Biochemist: The target is a J domain-containing protein from an unclassified Wolbachia: MTKNHYDLLNVKQNATLSEIEEAYEKLYKKYEDYASLKGESELMKRCDEWLSIENAYKKIKHEKEQAIARAVSITGKMLSDLKTKDVQD

The starting nanobody, numbered sequentially, is: QVKLEESGGGLVQAGRSLRLSCAASEHFSDNYMVGWFRQAPGKERESVAVIILSVDRTSYADSVKGRFTISRDNAKKTLYLQMNSLKPEDTAVYYCAAYDTSWGSGFSWGQGTQVTVSS

Backbone model:
Amino acid sequence: MTKNHYDLLNVKQNATLSEIEEAYEKLYKKYEDYASLKGESELMKRCDEWLSIENAYKKIKHEKEQAIARAVSITGKMLSDLKTKDVQD
Amino acid sequence: QVKLEESGGGLVQAGRSLRLSCAASEHFSDNYMVGWFRQAPGKERESVAVIILSVDRTSYADSVKGRFTISRDNAKKTLYLQMNSLKPEDTAVYYCAAYDTSWGSGFSWGQGTQVTVSS
Repeated sequence: MTKNHYDLLNVKQNATLSEIEEAYEKLYKKYEDYASLKGESELMKRCDEWLSIENAYKKIKHEKEQAIARAVSITGKMLSDLKTKDVQD
Repeated sequence: QVKLEESGGGLVQAGRSLRLSCAASEHFSDNYMVGWFRQAPGKERESVAVIILSVDRTSYADSVKGRFTISRDNAKKTLYLQMNSLKPEDTAVYYCAAYDTSWGSGFSWGQGTQVTVSS
């Protein structure tokens, strides 16, 4: 069963990169010891669960990094535009 | 399915070391969990050491922590288990295993290699 990527990390959609990293570390510790599990079926289930969390983390981190890059680009353009208007009004 | 073949087992005195190898028929994609399991006489097969390849995350059974090390050589399609400070309790058939999470078909197993540790 697949959940929303933010729900898988127990974070809100507006979480900062720092909050996402903290959530990831908490889940990492929770799933740390796969080899101590008895039964092949339970080990596979834990692996599947962790991989879903890892995929969600990678996608959210990528989205947040792209949003920051866009914001930096827009700010740079706005500052450049303001510089060219310095001598007018 | 990936085919797996273990080697390197044998009879060894307690306190000594062995290195097991597992040759795979194809490269493991990042969506594999690979590892080593063992089955002692009269017991169920248990996990020893596993790697989740996409995150390079390794886990060991408590009974082997600090003594065994799992590793791999992707170019050679080979998984290794370095077993140090062997104990009679480590006596078992050791199996190489691979789980392809993209298909969900369960583990692929090798035929096993016997490790016998004498006191």

Structural biologist: Every structure and effect here comes from a prediction model, with no binding measurements behind it.

Biochemist: What happens with I52Y, R57T, S59N and G106M in the nanobody?

Structural biologist: In CDR2, I52 rests against target Y34, R57 hydrogen-bonds to target Y28, and S59 to target D33 and the A35 backbone. G106, in CDR3, grazes target M44. The mutant is predicted to bind worse. It has no reliable placement, and no substitution can be singled out.

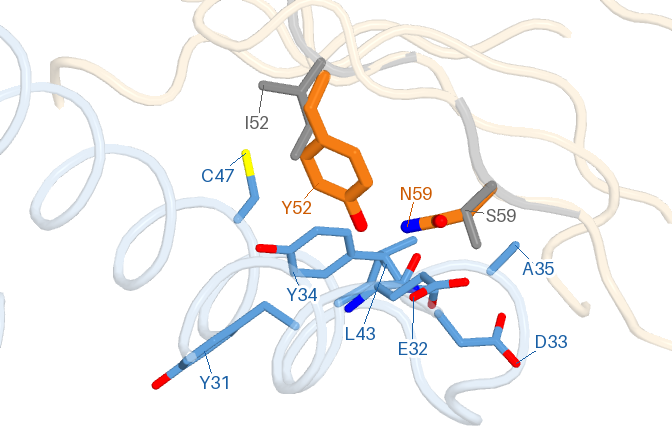
S59N and I52Y, overlaid on the starting pose near target D33, Y34 and A35, with old side chains gray, new ones orange and target residues blue. Here and below, any dashes link polar atoms that lie close in one sampled model; a bond that most other predictions lack is treated as absent in the text.

Biochemist: And V50S with R57I?

Structural biologist: V50 in CDR2 touches target A35, while R57 leans on the Y28 ring it bonds to. The pair is expected to reduce affinity. The docking becomes uncertain, perhaps because serine offers less nonpolar surface and isoleucine less reach.

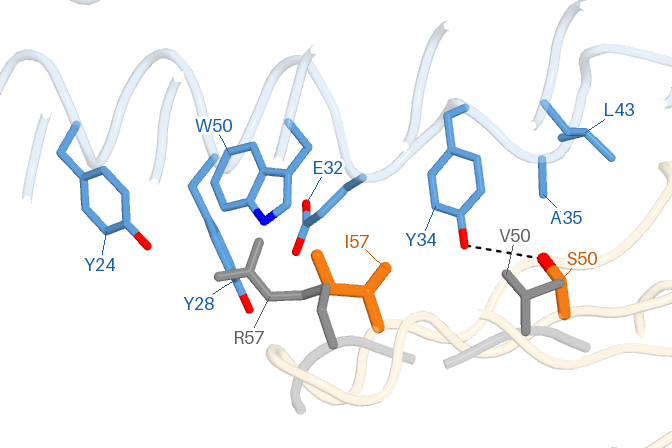
R57I and V50S near target Y28, Y34 and A35.

Biochemist: What about S54N and Y99F?

Structural biologist: S54 in CDR2 brushes target L51. Y99 in CDR3 lies against the target helix at M44, C47 and D48, hydrogen-bonding to D48. These changes are predicted to destabilize the complex. No dependable pose emerges, but phenylalanine lacks the hydroxyl for that bond, which may contribute.

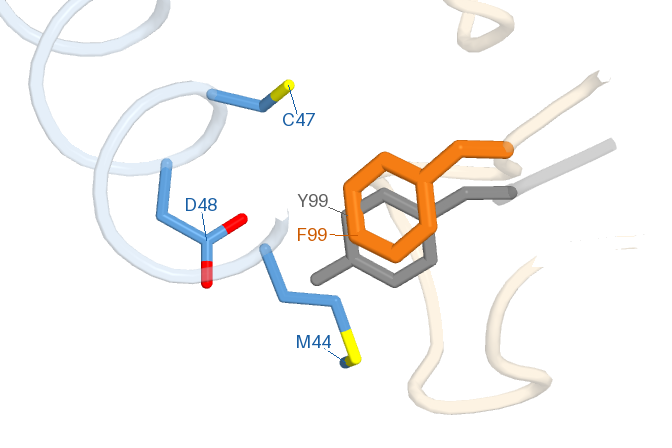
Y99F beside target M44, C47 and D48.

Biochemist: Suppose R57S is paired with Y99M.

Structural biologist: That replaces the partners of target Y28 and D48 together, and the mutant is predicted to bind worse. Its position is unresolved; shortening one side chain and removing the other's ring and hydroxyl plausibly weakens both patches.

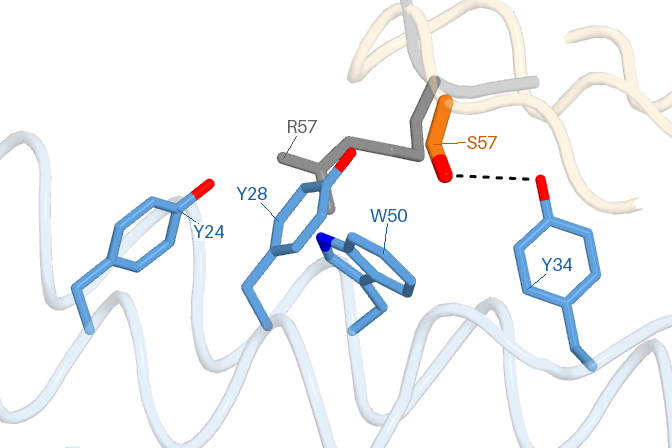
R57S near target Y28, Y34 and W50.

Biochemist: How do T58I and D100N fare?

Structural biologist: Neither T58 in CDR2 nor D100 in CDR3 touches the target consistently. The substitutions are expected to enhance affinity, making this mutant the incumbent. Both positions stay out of contact, while R57 gains a bond to the target's Y28 backbone and Y99 loses target C47. The contacts don't clearly explain the gain.

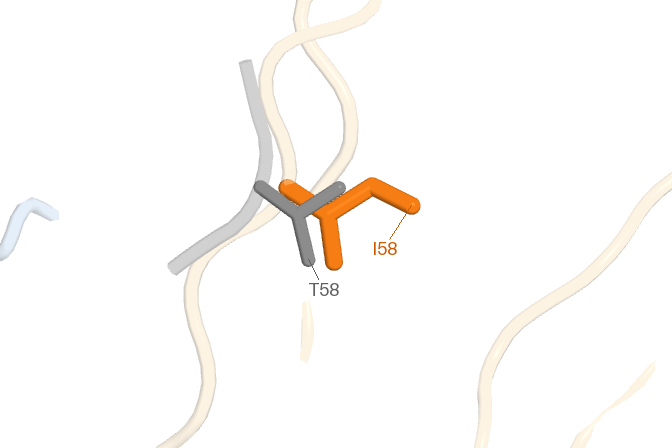
T58I, with no target residue close enough to draw.

Biochemist: What do S54F, R57I and G106P do to that incumbent?

Structural biologist: S54 and G106 skim target L51 and M44, and R57 bonds to the target backbone at Y28 and Y31. The mutant is predicted to bind worse. F54 reaches target C47, W50, L51 and E54, and I57 meets Y28 and W50. However, arginine's bonds disappear, as do the framework links from R45 to target E40 and S47 to target A35. The added nonpolar contact apparently doesn't compensate.

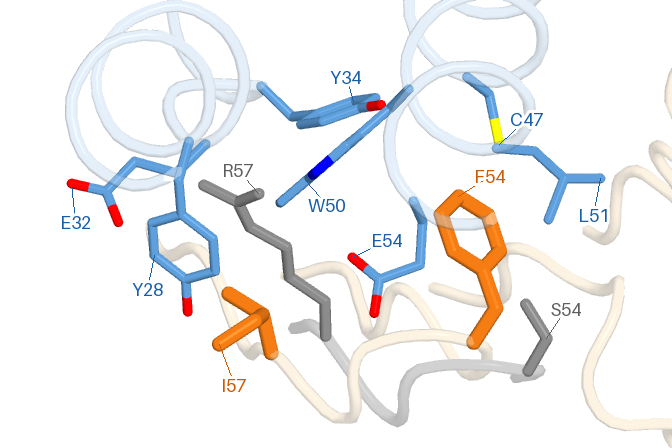
R57I and S54F near target Y28, W50 and L51.

Biochemist: And S54E with G104R?

Structural biologist: S54 only brushes target L51, and G104 in CDR3 has no lasting partner. This pair is predicted to stabilize the complex and is carried forward. The nanobody's E54 settles against L51, and R104 forms a salt bridge with target D48. That charge pairing is a likely contributor, though the substitutions arrive together.

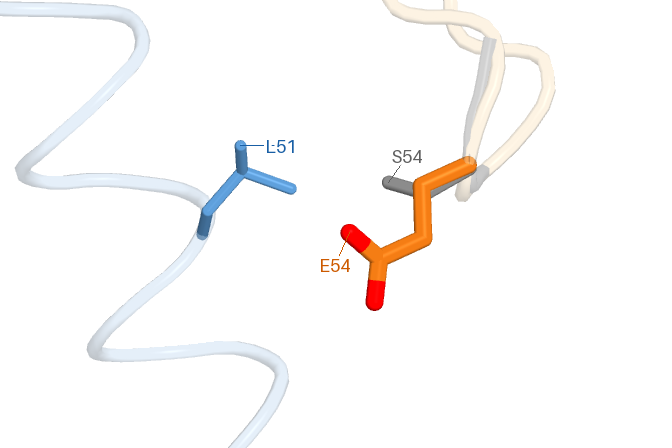
S54E beside target L51.

Biochemist: What if S59N accompanies R104G?

Structural biologist: S59 hydrogen-bonds to the target backbone at E32, Y34 and A35, and R104 pairs with target D48. A large reduction in affinity is expected. No trustworthy pose remains. Glycine cannot form the salt bridge, and asparagine may fit poorly where little serine nestles against the target loop.

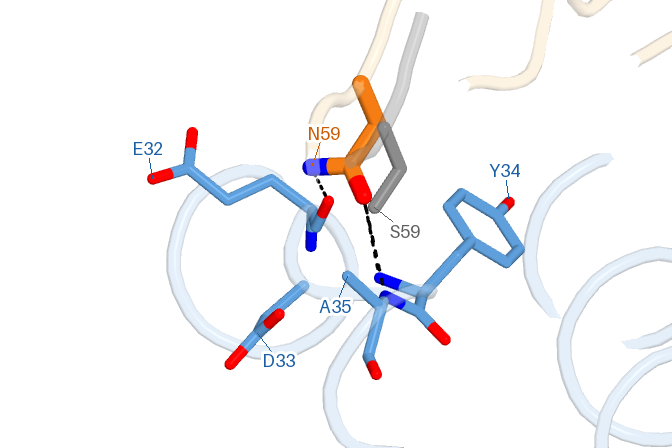
S59N beside target E32, D33, Y34 and A35.

Biochemist: How about E54W, I58A and T101W?

Structural biologist: The nanobody's E54 and its CDR3 residue T101 both contact target L51, while I58 grazes target Y34. This mutant is predicted to bind much worse. It cannot be placed with confidence, but two tryptophans could crowd the helix around L51.

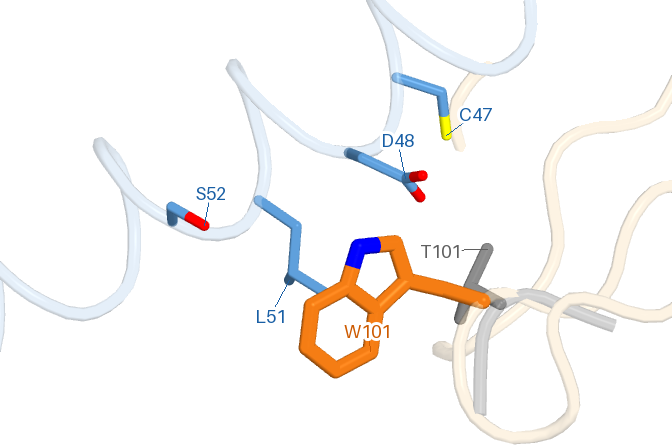
T101W near target C47, D48, L51 and S52.

Biochemist: What comes of F28I, V55S and R57L?

Structural biologist: F28 in CDR1 makes no stable contact. V55 in CDR2 touches target L51 and E54. R57 lies against target Y28, Y34 and W50, with backbone-directed bonds to Y28 and Y34. The mutant is predicted to bind better and becomes the incumbent. I28 stays out of contact, and S55 hydrogen-bonds to target W50 and E54. L57 keeps the aromatic neighbors and the Y34 bond, adding target E32, while V50 and I52 gain backbone bonds to target Y34. Leucine may suit this aromatic cluster and help CDR2 align.

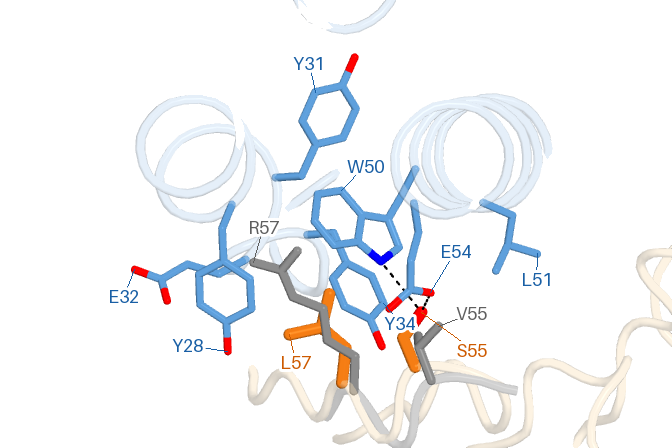
R57L and V55S near target Y28, Y34, W50 and E54.

Biochemist: And V50I, S102V, W103R and S105D?

Structural biologist: V50 touches target Y34 and A35, while the three CDR3 residues have no regular partners. The set is predicted to stabilize the complex, so all four are kept. I50 retains its backbone bond to Y34 and trades A35 for target L43, and framework W109 gains a hydrogen bond to target E40. Isoleucine's extra carbon may fill the space better, though the CDR3 changes, still out of contact, could act indirectly.

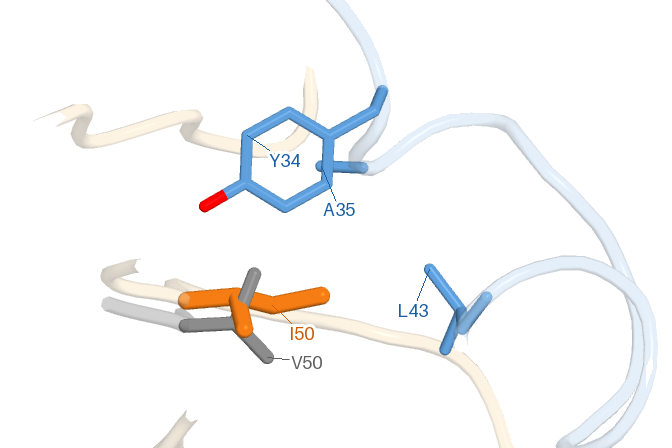
V50I among target Y34, A35 and L43.

Biochemist: What about I51S, I52N, Y99D and G106P?

Structural biologist: I51 and G106 lightly touch target Y34 and M44. I52 sits among target Y34, C47 and L51, and Y99 bonds to target D48. Affinity is expected to fall sharply. The model finds no convincing arrangement; plausibly, asparagine suits that nonpolar patch poorly and aspartate repels D48.

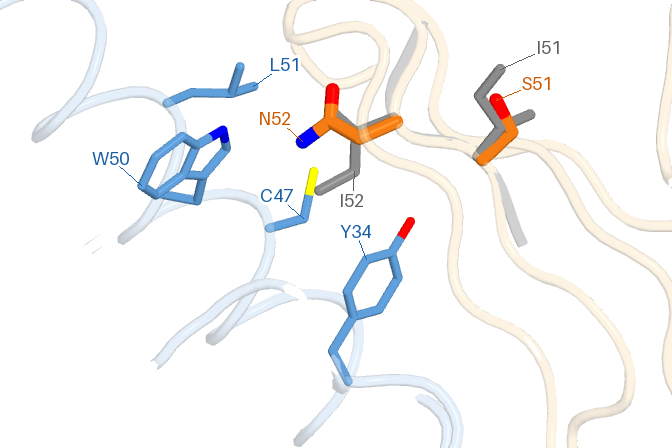
I52N and I51S, overlaid on the incumbent's pose near target Y34, C47 and L51.

Biochemist: Consider M33L, E54S, N100H and R104G.

Structural biologist: M33 in CDR1 spans target L43 and C47. The nanobody's E54 contacts target L51, N100 has no steady partner, and R104 pairs with target D48. The mutant is predicted to bind worse. L33 keeps only C47, S54 makes glancing contact, H100 adds nothing, and both positions 104 and 99 lose their packing against D48. A looser grip on this helix, without the salt bridge, is the likely cause.

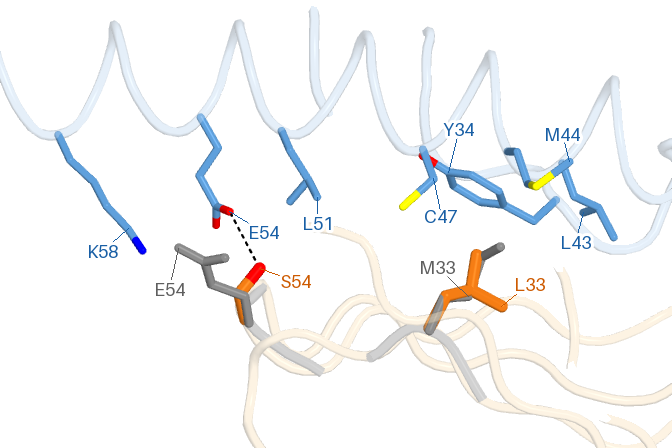
M33L and E54S near target L43, C47 and L51.

Biochemist: And I50V with R104F?

Structural biologist: I50 touches target Y34 and L43, and R104 supplies the charge opposite target D48. The pair is predicted to destabilize the complex considerably. V50 exchanges L43 for target A35, F104 touches D48 without a salt bridge, and W109 loses its bond to target E40. Bulk seems a poor replacement for charge, although valine may share responsibility.

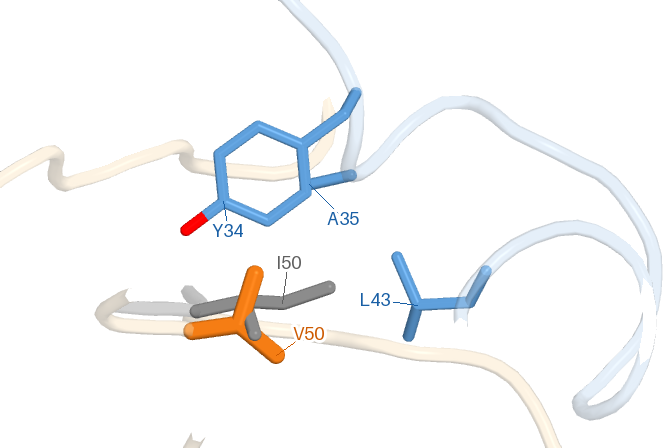
I50V among target Y34, A35 and L43.

Biochemist: How do L57N and F107L compare with the incumbent?

Structural biologist: L57 nestles among target Y28, E32, Y34 and W50, and F107 in CDR3 covers target E40, L43 and M44. Their replacement is expected to reduce affinity greatly. N57 merely skims Y28 and W50, L107 misses L43, and nanobody positions 50, 52 and 57 lose their backbone bonds to Y34. Weaker nonpolar packing may let CDR2 slip.

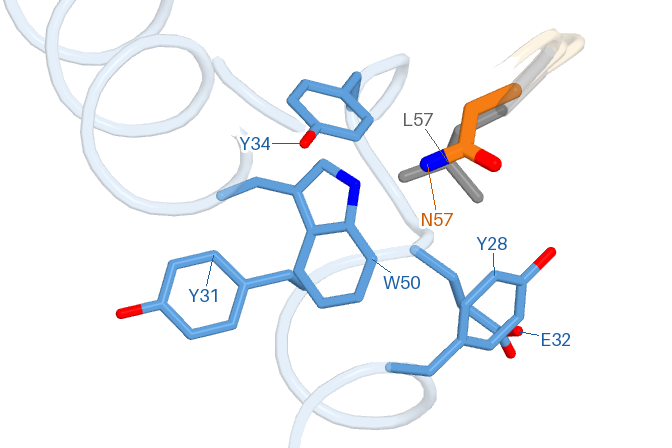
L57N near target Y28, Y34 and W50.

Biochemist: What happens with L57F, Y99D and G106F?

Structural biologist: L57 occupies the target's aromatic cluster, Y99 spans target M44, C47 and D48, and G106 grazes M44. This mutant is predicted to bind far worse. F57 keeps leucine's contacts and adds target Y31, and F106 still only grazes M44, but D99 retains M44 alone. Losing the ring and putting an acid near D48 is the likeliest explanation.

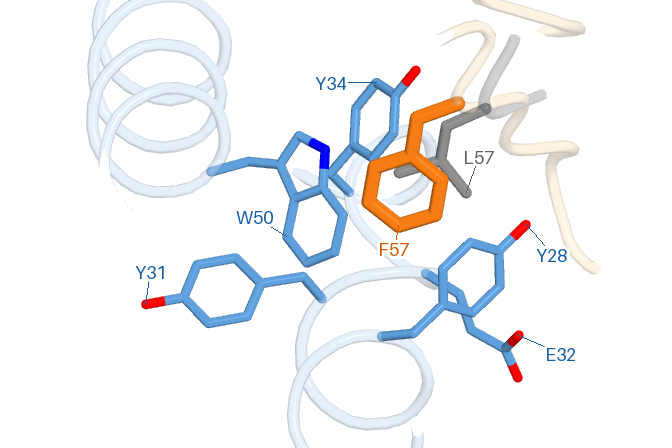
L57F among target Y28, Y31, Y34 and W50.

Biochemist: And I50V, I51V, I52E and Y99K?

Structural biologist: All three isoleucines touch target Y34, I51 only faintly, and Y99 holds the helix at target D48. Marked destabilization of the complex is predicted. The nanobody docks differently: V50 and V51 lie by target L43, E52 by L37 and L43, and K99 by Y28 and W50. Charges at two largely nonpolar sites probably disfavor the original pose.

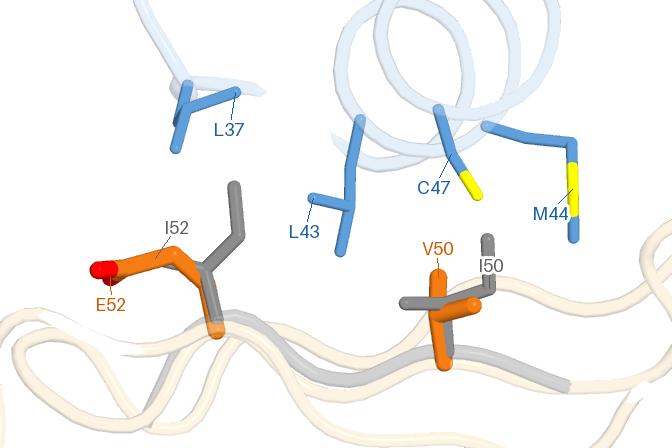
I52E and I50V near target L37 and L43, with the incumbent superposed on the mutant.

Biochemist: What about I50V, I52L and F107M?

Structural biologist: I50 and I52 make backbone bonds to target Y34, I52 also reaches target C47 and L51, and F107 joins I50 against target L43. The mutant is predicted to bind substantially worse. V50 and M107 miss L43, L52 swaps L51 for target W50, and positions 50, 52 and 57 all lose their Y34 bonds. Everything stays hydrophobic, so shape appears to matter.

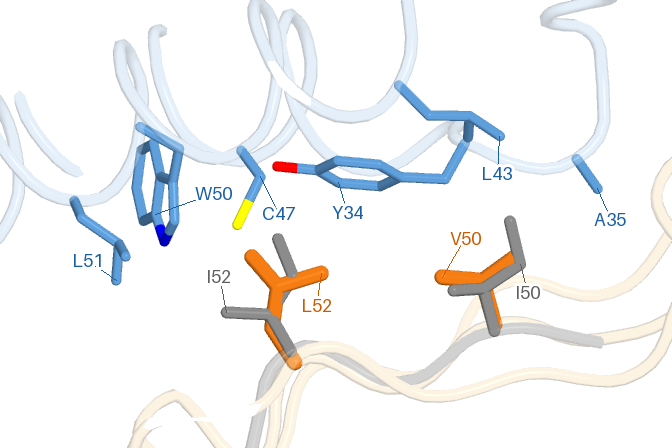
I52L and I50V near target Y34, L43, C47 and W50.

Biochemist: Which design is best overall?

Structural biologist: The incumbent, carrying F28I, V50I, S54E, V55S, R57L, T58I, D100N, S102V, W103R, G104R and S105D. It is predicted to bind far better than the starting nanobody, with moderate confidence in its interface.

Its sequence is: QVKLEESGGGLVQAGRSLRLSCAASEHISDNYMVGWFRQAPGKERESVAIIILESDLISYADSVKGRFTISRDNAKKTLYLQMNSLKPEDTAVYYCAAYNTVRRDGFSWGQGTQVTVSS

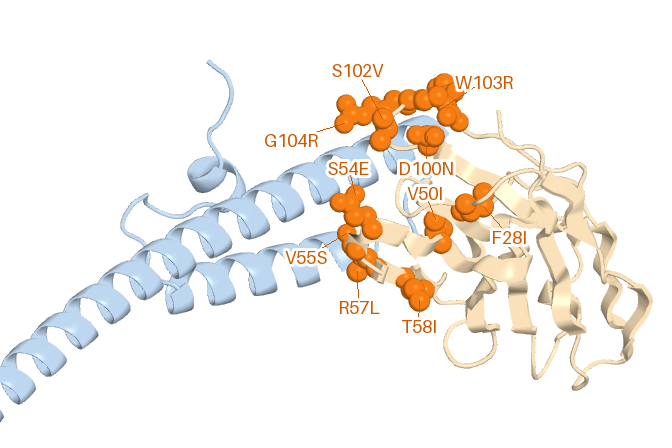
The final complex, target pale blue and nanobody pale orange, with side chains that differ from the start as orange spheres.

Biochemist: So what does this target want from a binder?

Structural biologist: The predictions favor a CDR2 fitted around target Y34, with I50, I52 and L57 providing nonpolar packing and backbone bonds. Small hydroxyl side chains suit the edges: S59 and S47 at the target loop, and S55 at target W50 and E54.

Along the target helix, they favor Y99 and positively charged R104 at D48, M33 and F107 over L43, the nanobody's E54 and T101 at L51, and R45 and W109 at E40.

They disfavor replacing Y99, losing the charge at 104, polar side chains at 52, and large aromatics at 54 or 101. Even conservative hydrophobic swaps deserve caution. Because every mutant combines substitutions, these single-position preferences remain inferences.